Biochemist: The target is the plasmid maintenance system killer protein from Terriglobus roseus: MTWARLAINCAAAEQVNLSLTRVALHATVEGVIGSFRHAGLEKFFKSGSKAGIQPAHASRLELQLGVLNAAEGPEDMAVPGWKLHALQGKLRGHYAVSVNGNWRMVFAFDGTDAILVDYSDYH

The starting nanobody is: QVQLQESGGGLVQAGGSLRLSCVASGRISSSSLMVWFRQAPGKERKFVAAIRRRRTSYAESVKGRFTISRDNAKNTVHLQMNSLKPEDTAVYYCHSRDSDTKEFYWGKGTQVTVSS

Backbone model:
């Protein structure tokens, strides 16, 4: 309820007030990656712990997760050098970006939310 | 030829504030992803903050201190930086990908120096 304290010029919790509408239209919402498949990557994203990832990948993963957390679709991950591409076969509907060497960050979207975020070495 | 121009950098004492602006010289979709990065001398480029429409993302090291916002009427993205620390010293770059043209844009950067 991000607008509750902004409701100071509303007579009641009736809402549908021009002031509330104007504030809601300008409010920002921090992104939420909906789910992870990789527990170590999730811990890194939420706490900064490198225990479940390769420490040498930390800067790249932080950068890619930071952008993914704001993204509303896979094309937002089309940063030069990341080699964004759609996956096929069992991972149809997923996308990958290159971390380093054969390592990839893999994700899908449910509407505008990134989901099933994974981090793996491609064979 | 569209270009991004950063401004608002400078020298500030620790605990101070600065407000960076990133202005596009031409028309870029108001829904395009805009990203702030920073790079200190001899260091890897680091993520700072991003905005896509109203959705935001912040690096953990700046969360609670920095605020990204967008002024669609002026085709401008701002980065409000409060409680600055010496480790925030870097060149700050903005980056965008126009969702319509698929083109990538980078700014020349603006220097932020935080003295103790």
């Amino acid at each position: 309820m991000t607008w509750a304290r902004l409701a100071i010029n509303c007579a009641a919790a009736e809402q549908v007030n021009l002031s509330l509408t104007r504030v809601a239209l300008h409010a920002t919402v921090e992104g939420v990656i909906g789910s992870f498949r990789h527990a170590g990557l999730e811990k890194f994203f939420k706490s900064g712990s490198k225990a479940g990832i390769q420490p040498a990948h930390a800067s790249r993963l932080e950068l890619q997760l930071g952008v993914l957390n704001a993204a509303e679709g896979p094309e937002d991950m089309a940063v030069p050098g990341w080699k964004l591409h759609a996956l096929q076969g069992k991972l149809r509907g997923h996308y990958a970006v290159s971390v380093n060497g054969n390592w990839r960050m893999v994700f899908a979207f449910d509407g505008t939310d990134a989901i099933l975020v994974d981090y793996s070495d491609y064979h | 030829q569209v270009q991004l121009q950063e401004s608002g950098g400078g020298l500030v004492q620790a605990g101070g504030s600065l407000r960076l602006s990133c202005v596009a010289s031409g028309r870029i979709s108001s829904s395009s992803l805009m990203v702030w990065f920073r790079q200190a001398p001899g260091k890897e480029r680091k993520f700072v903050a991003a905005i896509r429409r109203r959705r935001t993302s912040y690096a953990e090291s700046v969360k609670g201190r920095f605020t990204i916002s967008r002024d669609n009427a002026k085709n401008t993205v701002h980065l409000q930086m409060n409680s600055l620390k010496p480790e925030d010293t870097a060149v700050y770059y903005c980056h965008s990908r126009d969702s319509d043209t698929k083109e990538f844009y980078w700014g020349k950067g603006t220097q932020v120096t935080v003295s103790s």

Numbering each chain sequentially, where do they meet?

Structural biologist: All structures and binding effects here are computed, not measured. The nanobody's CDR2 pairs backbones with target V29 and G31, and its arginines form salt bridges with target E72, D76 and D113. The framework covers target L63, G66 and V67, while CDR3 reaches target E75, A78 and P80.

Biochemist: Call the best design so far the template. What do the nanobody substitutions V35→Y, R53→Y and F104→Y do?

Structural biologist: They are predicted to diminish binding greatly. Originally, V35 grazes target V67, R53 pairs with target E72, and F104 rests on target A78 and P80. The variant has no reliable placement, so contacts cannot identify the cause.

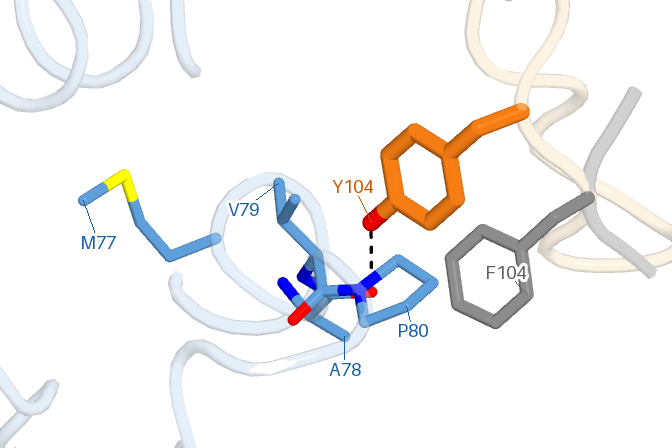
F104→Y near target M77 to P80, with the old side chain gray, the new one orange and target residues blue. Here and below, any dashes link polar atoms that lie close in one sampled model; the text counts only contacts that most of the models share.

Biochemist: And R53→Y with R55→K?

Structural biologist: Predicted binding diminishes. Lysine keeps the salt bridge to target D113 but drops one hydrogen bond to target T112, and neutral tyrosine gives up the salt bridge to target E72. Either loss could matter.

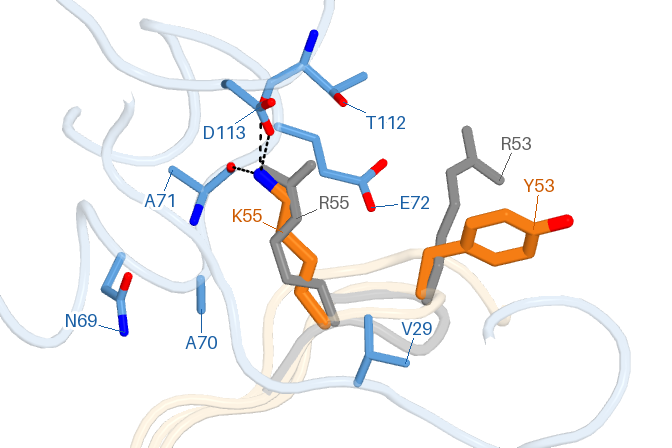
R55→K and R53→Y beside target E72, T112 and D113.

Biochemist: What about V35→I and F104→Y?

Structural biologist: That pair is predicted to boost binding and becomes the template. Isoleucine, one carbon larger, settles against target V67. Tyrosine preserves the ring's packing, adds target V79, and hydrogen-bonds to the backbone of target A78 and V79. Both plausibly help.

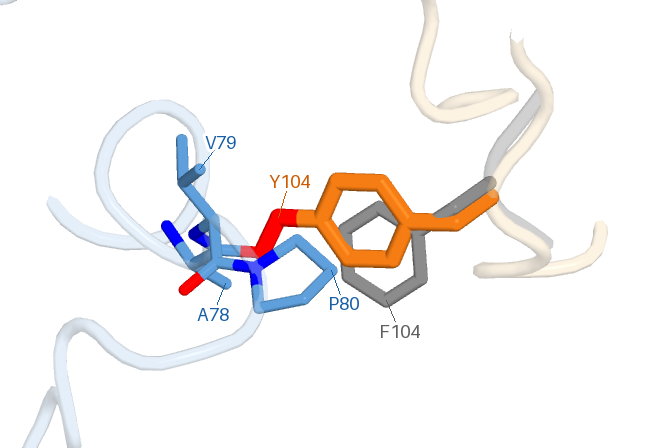
F104→Y beside target A78, V79 and P80.

Biochemist: From there, I35→P, R54→H and R97→K?

Structural biologist: Binding is predicted to diminish sharply. H54 retains the backbone bond to target V29, but proline loses target V67, and the shorter K97 forfeits the salt bridge to target E75, as does the nanobody's K102. Proline may also distort its strand.

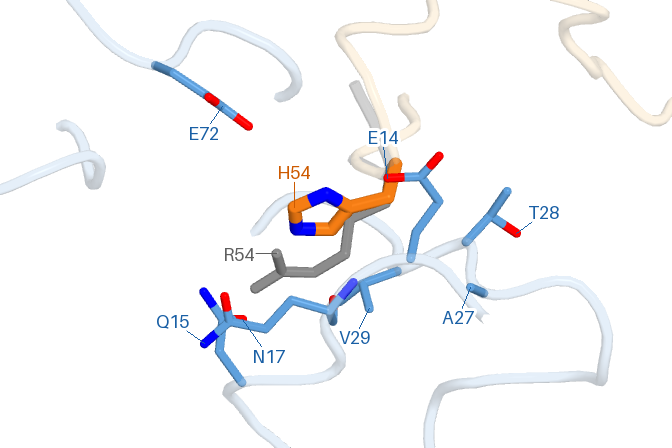
R54→H near target A27, T28 and V29.

Biochemist: How do S57→F and Y104→Q fare?

Structural biologist: They greatly diminish predicted binding. Phenylalanine lacks the hydroxyl for serine's hydrogen bonds to target G66 and N69, and glutamine loses the ring's packing along target A78 to P80. The nanobody shifts, and its R54 loses the backbone bond to target V29.

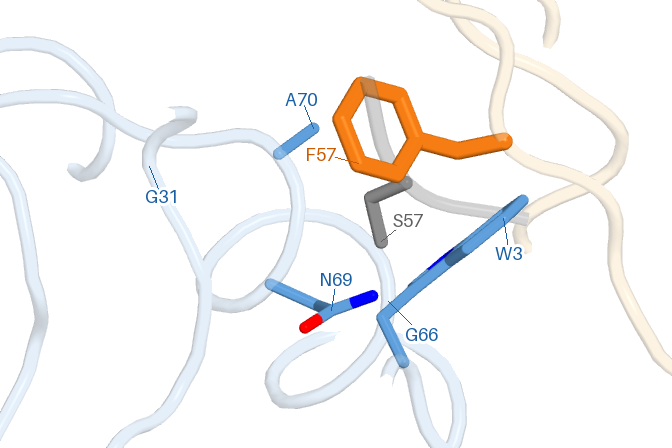
S57→F near target G66, N69 and A70.

Biochemist: Take I35→V with S57→G.

Structural biologist: Expected binding diminishes steeply, and no trustworthy complex emerges. Trimming the side chain against target V67 and removing the hydroxyl facing target G66 and N69 may both cost something.

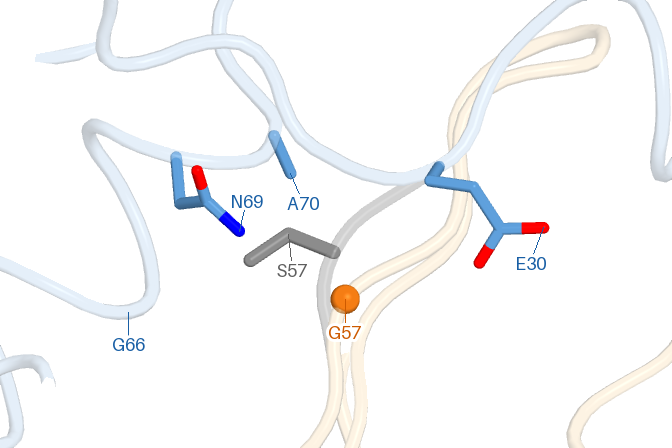
S57→G near target E30, G66, N69 and A70.

Biochemist: And T56→N with S57→V?

Structural biologist: This trial is predicted to diminish binding severely. Position 56 loses its backbone bonds to target V29 and G31. Valine still touches target N69 and A70 but makes neither of serine's hydrogen bonds, suggesting that packing alone is insufficient.

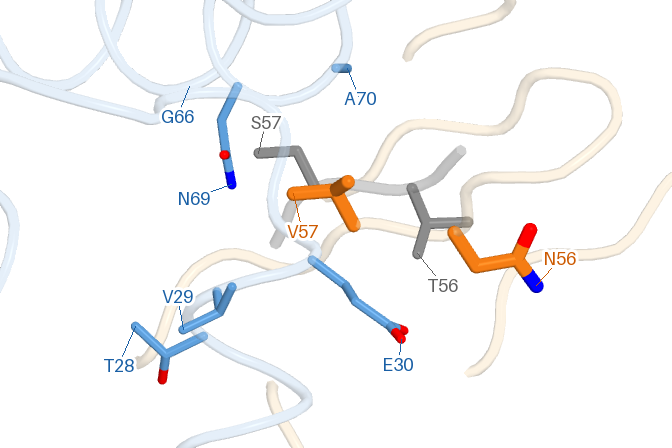
S57→V and T56→N near target T28, V29, G66 and N69.

Biochemist: What of R53→Q and S57→G?

Structural biologist: Computed binding is greatly diminished. The charge facing target E72 and the serine hydroxyl disappear together, and the placement is too uncertain to interpret.

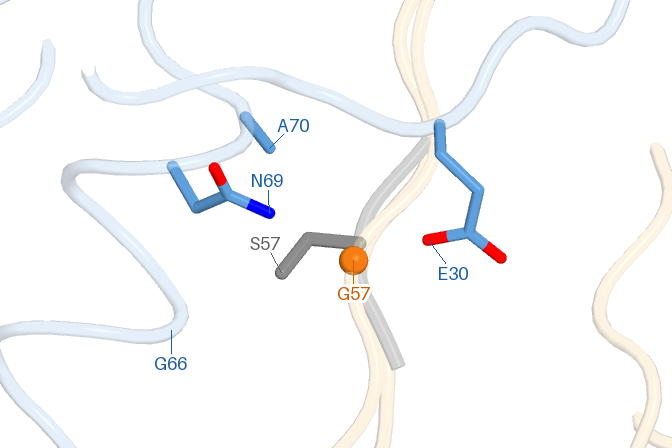
S57→G beside target G66, N69 and A70.

Biochemist: Suppose R55→Y and Y104→F.

Structural biologist: They are predicted to diminish binding heavily, leaving no dependable pose. Tyrosine cannot replace arginine's charge at target D113, and phenylalanine has no hydroxyl for the target backbone at A78 and V79. Those are possible causes only.

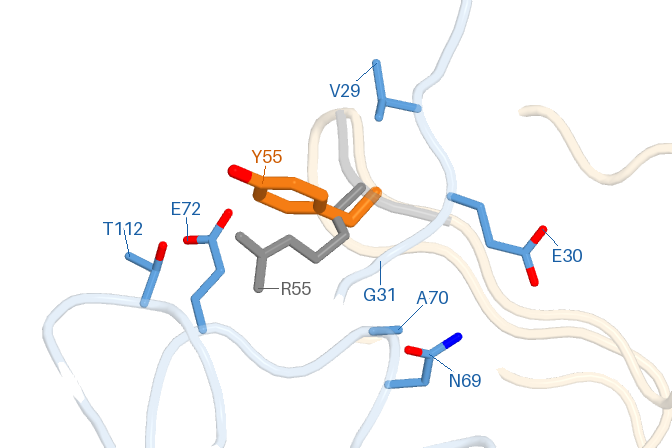
R55→Y near target G31, A70, E72 and T112.

Biochemist: How about R52→S, R53→L and R55→K?

Structural biologist: Together they boost predicted binding, giving a new template. Position 52 trades salt bridges with target E72 and D76 for hydrogen bonds to E72 and the target's A70 backbone. L53 also surrenders a salt bridge, but its backbone and that of R54 now bond to target E72. K55 keeps the link to target D113. The small serine may let the loop close around the glutamate.

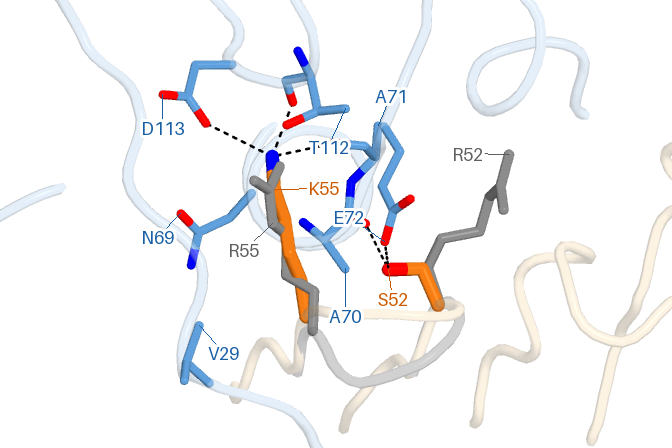
R55→K and R52→S beside target A70, E72, T112 and D113.

Biochemist: Then S52→M and S57→R?

Structural biologist: Modelled binding diminishes drastically, with no credible docking. Both serines hydrogen-bond to the target backbone in the template, so long replacements probably fit poorly.

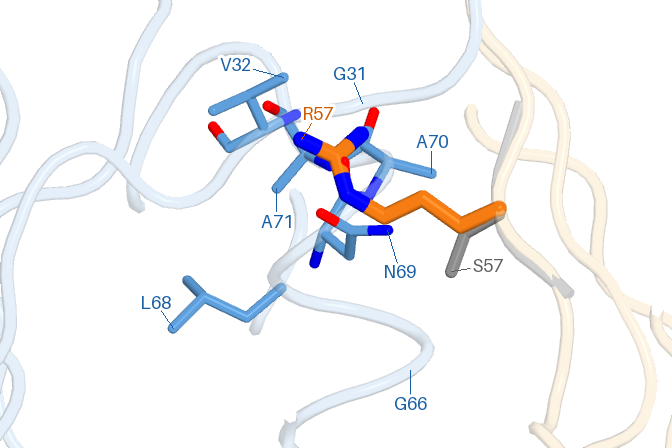
S57→R near target G66, N69 and A70.

Biochemist: What happens with I35→V, S52→R and K55→R?

Structural biologist: These reversions are predicted to diminish binding greatly. R52 regains both salt bridges and R55 its extra bond to target T112, but V35 leaves target V67 and L53 loses its backbone bond to target E72. Close fit seems to outweigh extra charge pairs.

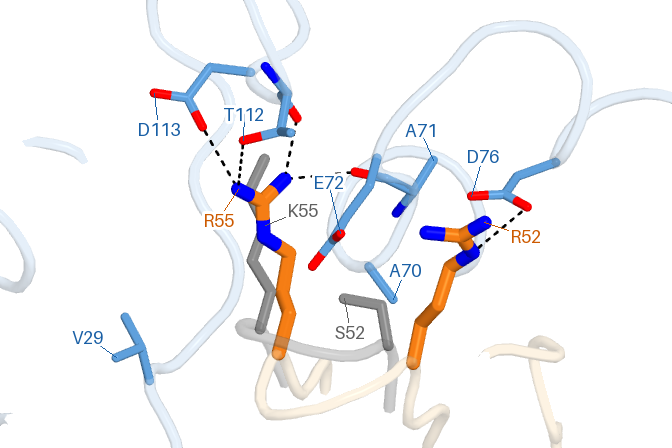
K55→R and S52→R near target E72, D76, T112 and D113.

Biochemist: And R54→G, K55→R and S57→N?

Structural biologist: Predicted binding is much diminished, although N57 reproduces serine's contacts and R55 still pairs with target D113. Target E72 loses its salt bridge to nanobody R54 and its bond to L53. Glycine might also loosen the loop.

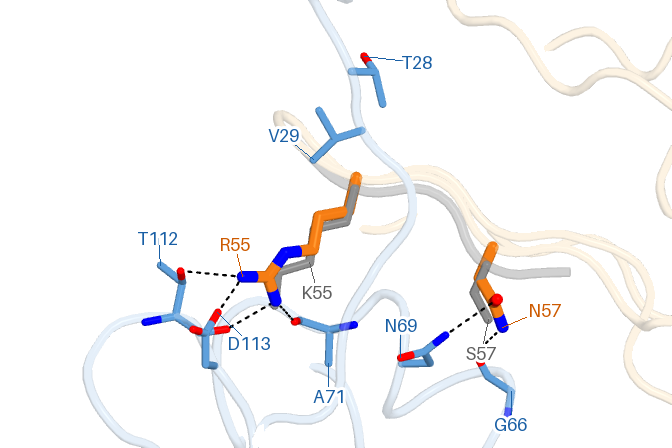
K55→R and S57→N beside target G66, N69, T112 and D113.

Biochemist: What do I35→Y and R97→I give?

Structural biologist: A predicted boost in binding, and both enter the template. Tyrosine spans target V67 and L63, though nanobody F37 loses the latter. I97 exchanges the salt bridge with target E75 for packing against target D76 and V79, and nanobody L33 gains target V67 and A71. Broader nonpolar contact may explain it. Y35 also appears in the first trial, so its companions seem to matter.

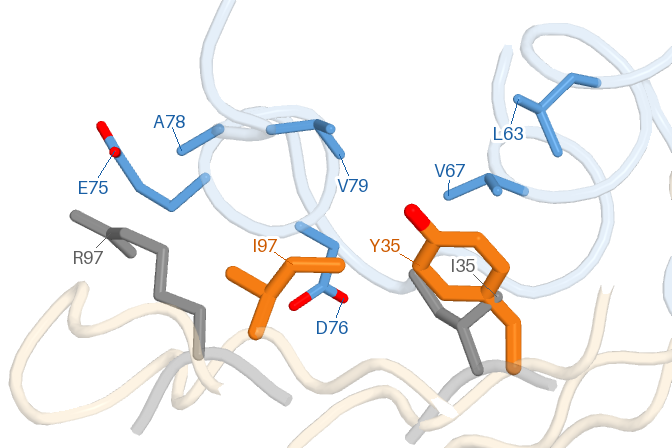
R97→I and I35→Y near target L63, V67, D76 and V79.

Biochemist: Consider Y35→Q with K102→Y.

Structural biologist: That is expected to diminish binding strongly. It removes the ring over target L63 and V67 and the positive charge beside target E75. The resulting arrangement is too doubtful to say more.

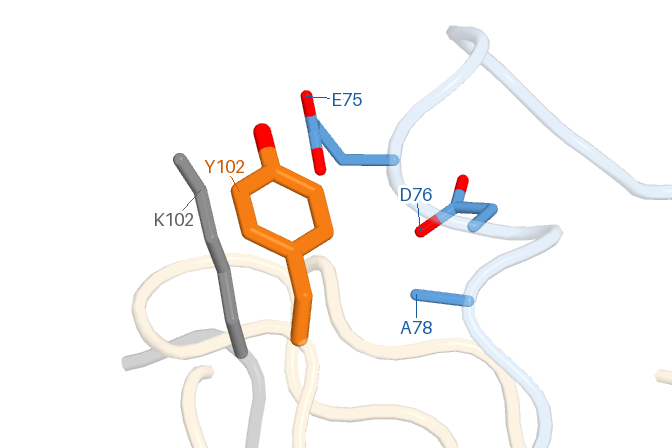
K102→Y near target E75, D76 and A78.

Biochemist: And A50→I, I51→Y and T56→Y?

Structural biologist: Binding diminishes greatly in the prediction. Yet each adds contacts: I50 fills in against target V67 and A70, Y51 hydrogen-bonds to target T28, and Y56 reaches target E30. Meanwhile nanobody L33 loses target V67, A70 and A71, so the added bulk may displace useful packing.

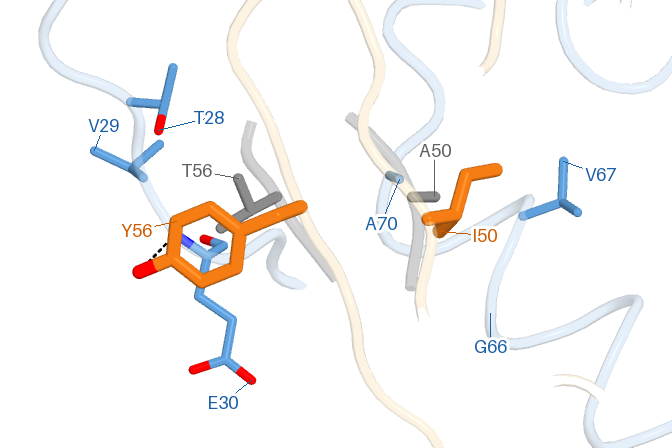
T56→Y and A50→I beside target T28, E30, V67 and A70.

Biochemist: What about Y35→L, L53→F and K55→A?

Structural biologist: They are predicted to diminish binding sharply, and the complex cannot be placed reliably. Alanine cannot pair with target D113, and leucine may cover target L63 and V67 less well. The part played by F53 is unclear.

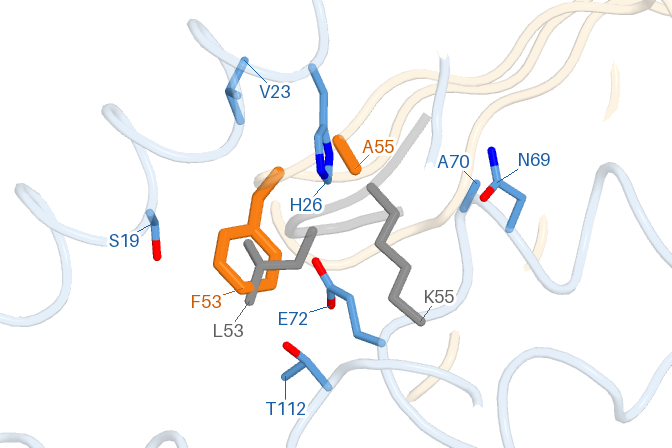
K55→A and L53→F near target H26, A70, E72 and T112.

Biochemist: Which design comes out best overall?

Structural biologist: The one carrying V35→Y, R52→S, R53→L, R55→K, R97→I and F104→Y, together predicted to boost binding greatly over the start: QVQLQESGGGLVQAGGSLRLSCVASGRISSSSLMYWFRQAPGKERKFVAAISLRKTSYAESVKGRFTISRDNAKNTVHLQMNSLKPEDTAVYYCHSIDSDTKEYYWGKGTQVTVSS

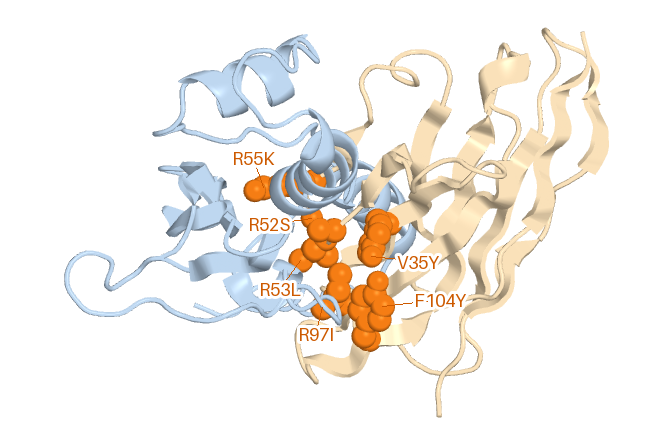
The final complex, with the target pale blue, the nanobody pale orange and side chains that differ from the start as orange spheres.

Biochemist: So what does this target want from a binder?

Structural biologist: The predictions favor a closely fitted CDR2. That means serine at 52, the backbones of 53 and 54 holding target E72 alongside R54's charge, and lysine at 55 reaching target D113. R54 and T56 pair backbones with target V29 and G31, while S57 offers a small hydroxyl to target G66 and N69.

Elsewhere they favor nonpolar and aromatic packing: L33, Y35 and F47 over the target helix around L63 and V67, and I97 and Y104 around target V79.

They disfavor bulk at 50, 51, 52 and 56, a neutral residue at 55, and proline or glutamine at 35. Every trial replacing S57 also fares much worse. Since the substitutions always come in groups, each of these preferences remains an inference.